# Fitting a minibinder to TsaE

A phenylalanine on a helix of the bacterial tRNA threonylcarbamoyladenosine biosynthesis protein TsaE offers its ring to an 83-residue minibinder. Acidic side chains lie close by, and the site continues across a strand and neighbouring loops.

Target sequence: MMTLELHAQGDQAMERLGAAIGEALNWRGSVWLEGDLGAGKTTLSRGLIRAAGHAGAVKSPTFTLVEPYELEQRSIYHFDLYRLADPEELEFLGIRDYFSDNSLCLIEWPAKGQGMLPQPDLIISITVDGDGRRLQIEGHGERGLAAGHRLHSTRGEATP

Starting binder: SRPRRLAERRGLSPAQSRDAERLYRAVRALGAGNDAEFDALVDQVNPAIRDQVRAHLRANAEDTRNPRLQPIMFMHALQTVRQ

All structures and outcomes here are computed predictions, with no experimental confirmation.

The phenylalanine is target F92, which binder helices 1, 2 and 5 surround. Each round alters the template, meaning the best design so far, and every change is in the binder.

## Helix 1 and its surroundings

Round 1 combines R to F at position 10 with L to V at position 78. Binder R10, in helix 1, forms a salt bridge with target E89, touches F63 and L65, and hydrogen-bonds to the backbone of T62, F63 and the like-charged R83. Binder L78, in helix 5, rests on target F63. Is the variant predicted to bind more tightly or more loosely?

Result: Far more loosely, with no reliable placement on the target. Losing the arginine's polar contacts may contribute, but the two changes cannot be separated.

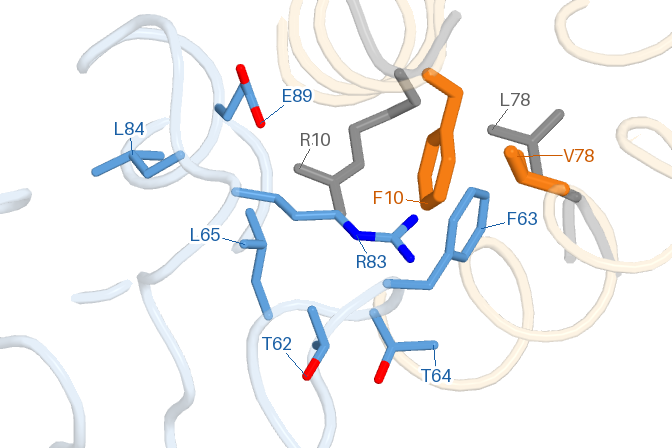
R to F at position 10 and L to V at position 78, laid onto the earlier pose, with old side chains gray, new ones orange and target residues, including F63, R83 and E89, blue. Only one of the repeated predictions is pictured each time, with dashes for its possible hydrogen bonds; the text follows the consensus of the predictions, so the two can differ.

Round 2 changes L to Y at position 6, where the leucine lies against target E89 and F92. Would you class this as affinity-enhancing, affinity-reducing or neutral?

Result: Strongly affinity-reducing in the prediction. The binding mode becomes uncertain, perhaps because a rigid ring does not fit the leucine's space.

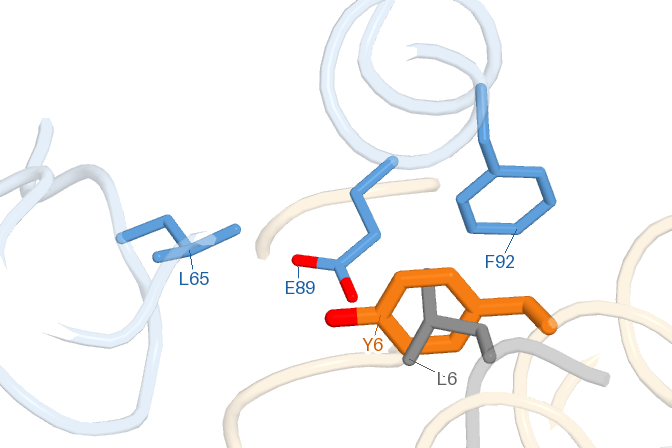
L to Y at position 6, with target L65, E89 and F92.

Round 3 pairs P to L at position 3 with N to Y at position 60. The proline touches target F92, while the asparagine, in helix 4, has no steady partner on the target. What do you predict for target engagement?

Result: Probably stronger engagement, and both changes enter the template. Binder L3 still meets target F92, and binder Y60 lies against target E67 and hydrogen-bonds to it. The binder shifts: its R9, R68 and L69 gain contacts with target E88, the D97 backbone and E70, respectively, while its R10 lets go of target T62 and F63. Either change, or both, could account for the gain.

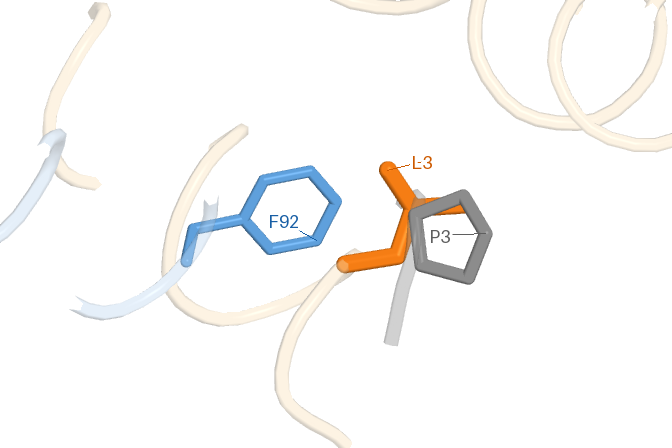
P to L at position 3 beside target F92, with the old binder laid onto the new pose.

## Helix 5 and the target's strands

Round 4 changes I to R at position 72. The isoleucine nestles among target V66, P68, L93 and Y98. Does this make the association less stable?

Result: Yes, the modelled association is much less stable. No clear binding geometry emerges, probably because this nonpolar patch offers little to compensate a buried charge.

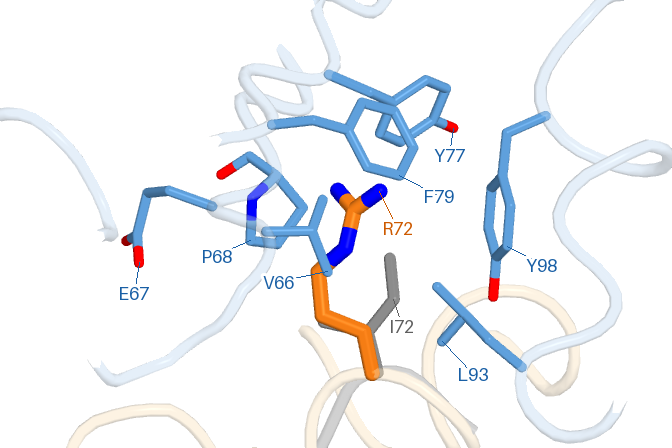
I to R at position 72, laid onto the earlier pose, with target V66, P68, L93 and Y98.

Round 5 changes R to M at position 68. The arginine hydrogen-bonds to target Y77 and the D97 backbone, and through its own backbone to target Y98. Should we expect tighter or looser binding?

Result: Much looser binding is expected, and the binder's placement is uncertain. Methionine is long and flexible too, but lacks the hydrogen-bond donors that seem to matter here.

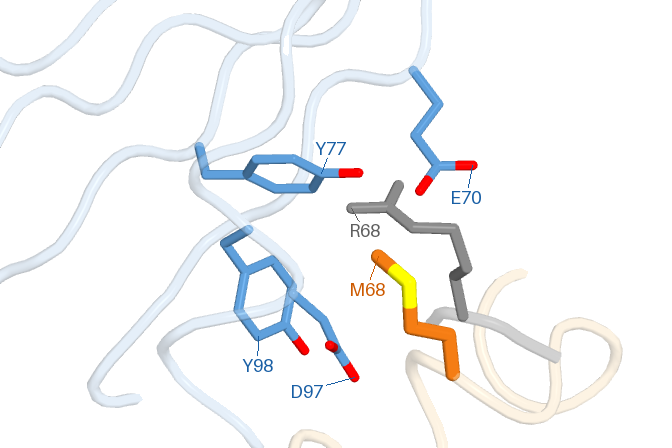
R to M at position 68, with target E70, Y77, D97 and Y98.

Round 6 combines R to Y at position 2 with R to K at position 68. Binder R2 touches target F92 and bonds to the E91 backbone, while binder R68 bonds to target Y77, D97 and Y98. How would you classify the effect on affinity?

Result: Predicted to be sharply affinity-reducing, without a dependable complex. Lysine keeps the charge but may not reproduce arginine's hydrogen bonds, although the change at position 2 could also be responsible.

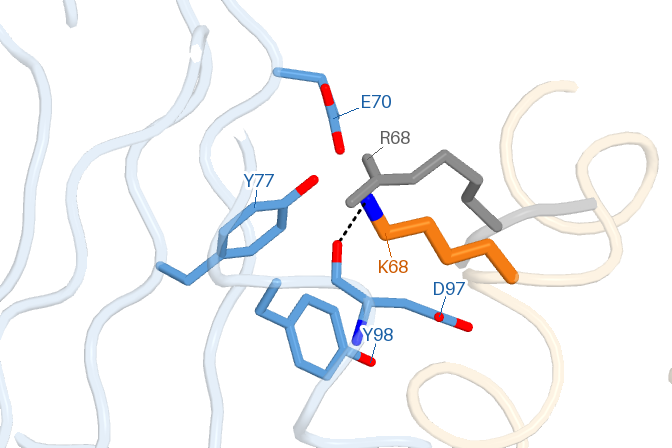
R to K at position 68, with target E70, Y77, D97 and Y98.

Round 7 changes H to E at position 76. The histidine leans on target T64 and hydrogen-bonds to the V66 backbone. What follows for engagement?

Result: Probably much weaker engagement, with no settled fit in the prediction. Glutamate normally cannot donate a hydrogen bond, and nearby target E67 may repel it.

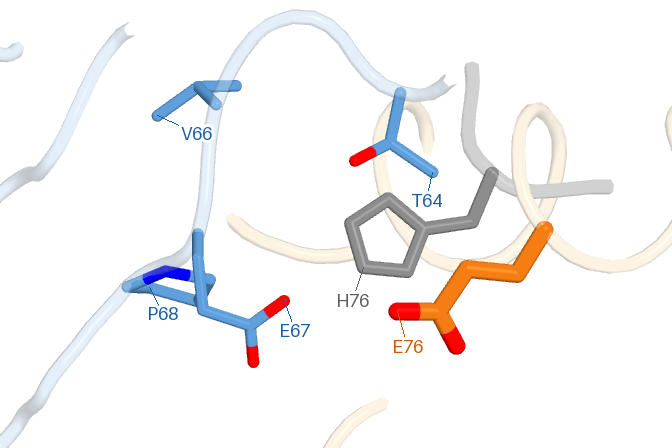
H to E at position 76, with target T64, V66 and E67.

## Around target F92 and P68

Round 8 changes Y to I at position 24, where the tyrosine reaches from helix 2 to target F92. Is the association destabilized?

Result: Yes, its predicted stability falls steeply. The complex is poorly defined, possibly because isoleucine is too short to replace the contact between rings.

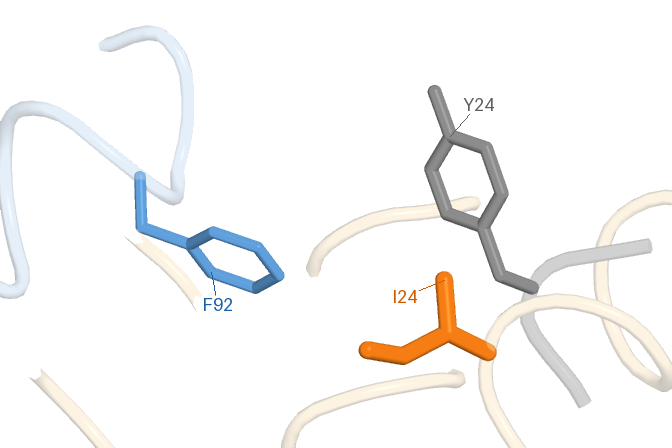
Y to I at position 24, with target F92.

Round 9 joins Y to A at position 60 with I to Y at position 72. Binder Y60 bonds to target E67, and binder I72 sits among target V66, P68, L93 and Y98. Does modelled binding tighten or loosen?

Result: It loosens greatly, leaving no trustworthy placement. Alanine cannot supply the side-chain hydrogen bond, and tyrosine may crowd the nonpolar patch; either could explain the loss.

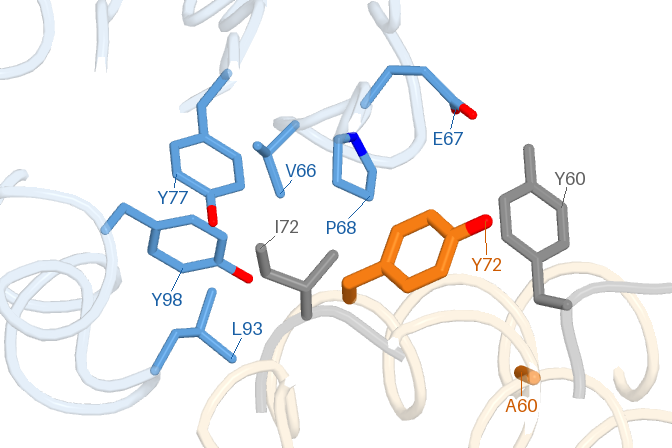
Y to A at position 60 and I to Y at position 72, with target V66, E67, P68, L93 and Y98.

Round 10 brings L to W at position 69 and M to F at position 73. Both old residues touch target P68, and the leucine also meets target E70. Does the pair enhance affinity, reduce it or leave it alone?

Result: It greatly reduces predicted affinity. The binder finds no convincing position, perhaps because one or both rings are too bulky beside the strand.

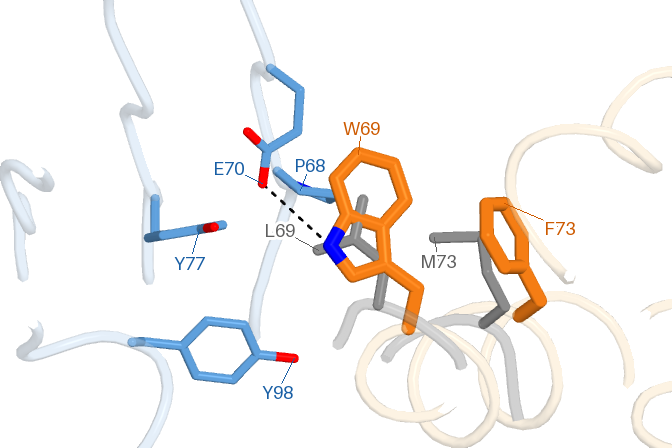
L to W at position 69 and M to F at position 73, with target P68 and E70.

Round 11 changes P to R at position 71, where the proline in helix 5 contacts target L93. What is your forecast for engagement?

Result: Far weaker engagement is predicted, with the contacts unresolved. A long, charged side chain probably suits this hydrophobic spot less well than compact proline.

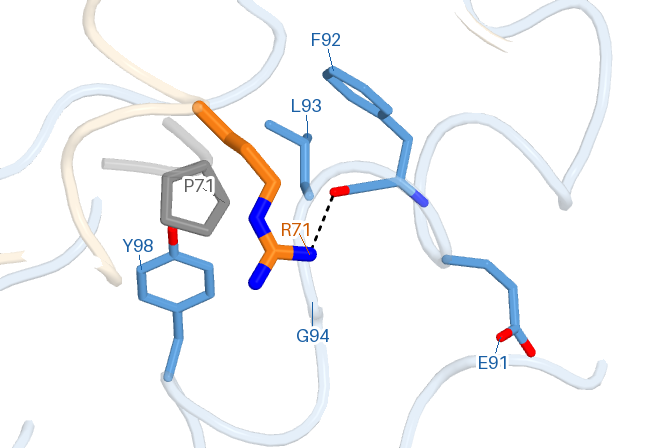
P to R at position 71, with target F92, L93 and Y98.

Round 12 changes H to V at position 76, replacing the histidine that touches target T64 and bonds to the V66 backbone. Does the association lose stability?

Result: Yes, a great deal in the prediction, and no reliable arrangement appears. Valine has no side-chain hydrogen-bonding group and is a poor helix former, and both may matter.

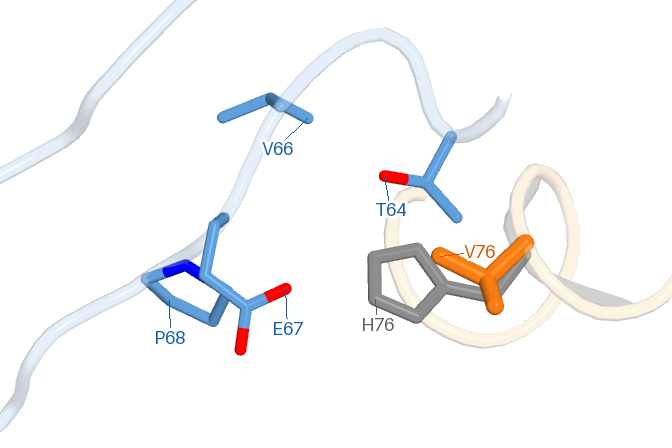
H to V at position 76, laid onto the earlier pose, with target T64, V66 and E67.

Round 13 changes F to D at position 74, where the binder's ring rests against target F92. Is the expected hold tighter or looser?

Result: Far looser, and the computed placement is doubtful. The likely cost is trading an aromatic partner for a small, charged group that prefers water.

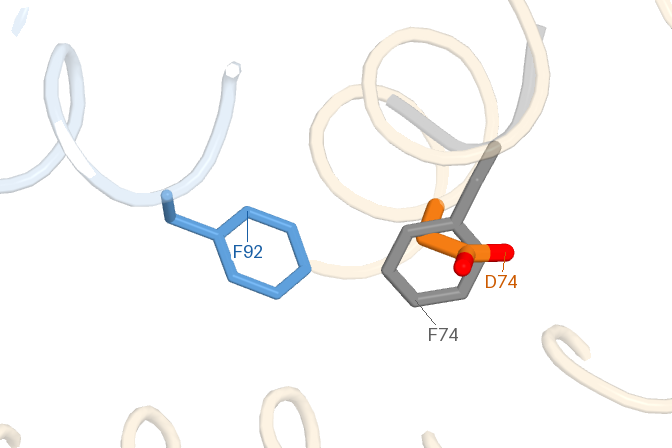
F to D at position 74, with target F92.

## From target E89 across to T64

Round 14 changes L to H at position 6, replacing the leucine against target E89 and F92. Is this enhancing, reducing or neutral for affinity?

Result: Strongly reducing, as modelled, with no well-defined complex. Since tyrosine also fares badly here, the position appears to prefer an aliphatic side chain to a polar ring.

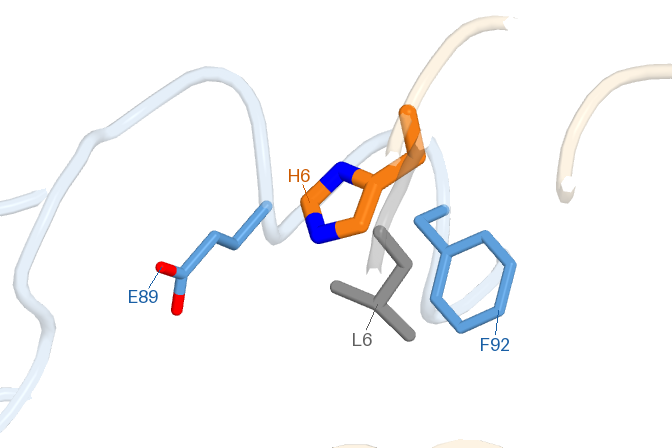
L to H at position 6, with target E89 and F92.

Round 15 combines R to L at position 10 with L to H at position 69. The arginine forms a salt bridge with target E89, and the old leucine touches target P68 and E70. What happens to engagement?

Result: It probably weakens, so the template stands. Binder L10 touches target E89 without a salt bridge, and binder H69 keeps only target P68. Binder Y60 and M73 lose target E67 and P68, respectively. These losses along the strand may outweigh new contacts elsewhere, including a salt bridge from binder R68 to target E70.

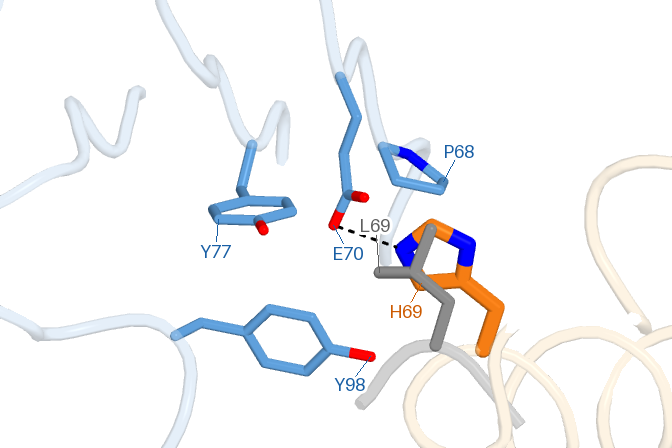
L to H at position 69, with target P68 and E70.

Round 16 changes H to Q at position 76, where the histidine meets target T64 and the V66 backbone. Does the association become less stable?

Result: No, it is predicted to become more stable, and the change joins the template. Glutamine keeps both interactions, while binder M75 gains target L65 and L93, and binder Q79 gains target T64. Unlike glutamate or valine, glutamine is a neutral hydrogen-bond donor, and its flexibility may let helix 5 settle better.

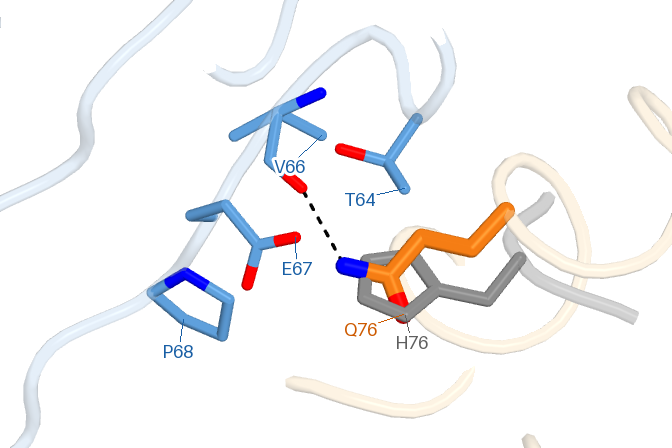
H to Q at position 76, with target T64, V66 and E67.

Round 17 changes M to I at position 75. The methionine extends among target L65, E89, F92 and L93. Will predicted binding be tighter or looser?

Result: Much looser, with no dependable fit. Shorter, branched isoleucine probably cannot follow methionine's path between these residues.

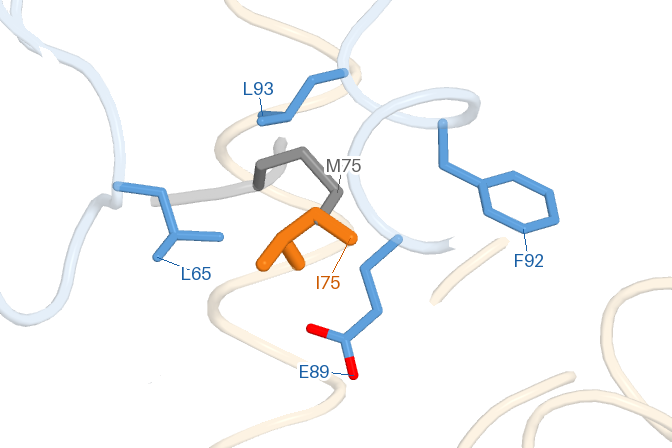
M to I at position 75, with target L65, E89, F92 and L93.

Round 18 changes R to L at position 10 alone. The arginine now touches target A85 and forms a salt bridge with target E89. How would you classify its replacement?

Result: Strongly affinity-enhancing in the prediction, and the change is kept. Leucine stays against target E89 but gives up the salt bridge, so the contacts do not explain the gain. This points to histidine at position 69 as the liability in round 15, although the templates differ.

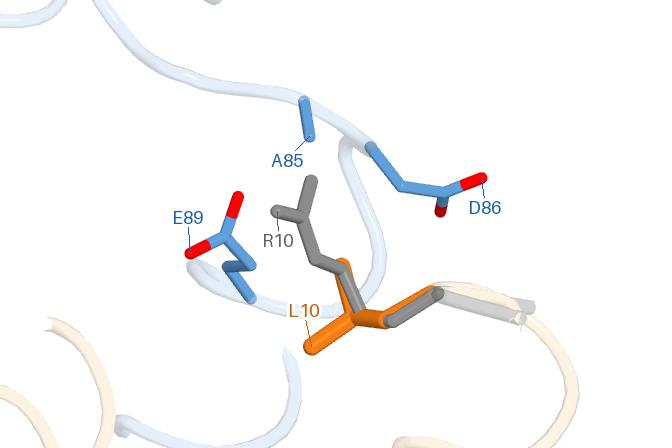
R to L at position 10, with target A85, D86 and E89.

## The whole interface

The best design carries P to L at position 3, R to L at position 10, N to Y at position 60 and H to Q at position 76. It is predicted to bind far better than the start, through a confidently modelled interface.

Final binder: SRLRRLAERLGLSPAQSRDAERLYRAVRALGAGNDAEFDALVDQVNPAIRDQVRAHLRAYAEDTRNPRLQPIMFMQALQTVRQ

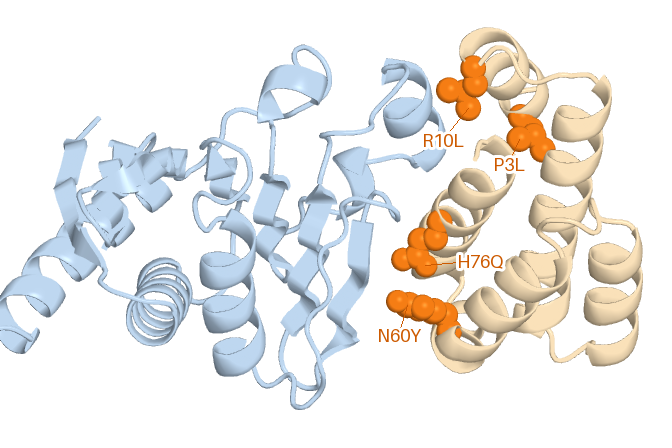
The final complex, with the target pale blue, the binder pale orange and side chains that differ from the start as orange spheres.

The predictions favor a hydrophobic collar around target F92, with leucine at binder position 6, aromatic rings at 24 and 74, and flexible methionine at 75. Across target P68, L93 and Y98, they favor modest nonpolar side chains, namely binder L69, P71 and I72. Binder L3 and Y60 are supported only as a pair.

The favored polar anchors reach the target's backbone: arginine at position 68 and a neutral donor, preferably glutamine, at 76. Binder R5 and R9 pair with target E88 and D86 but are untested, and position 10 does better with leucine than arginine despite its acidic neighbour.

The predictions argue against putting charge into the hydrophobic contacts at 71, 72 and 74, polar rings at 6, isoleucine at 24 or 75, and glutamate or valine at 76.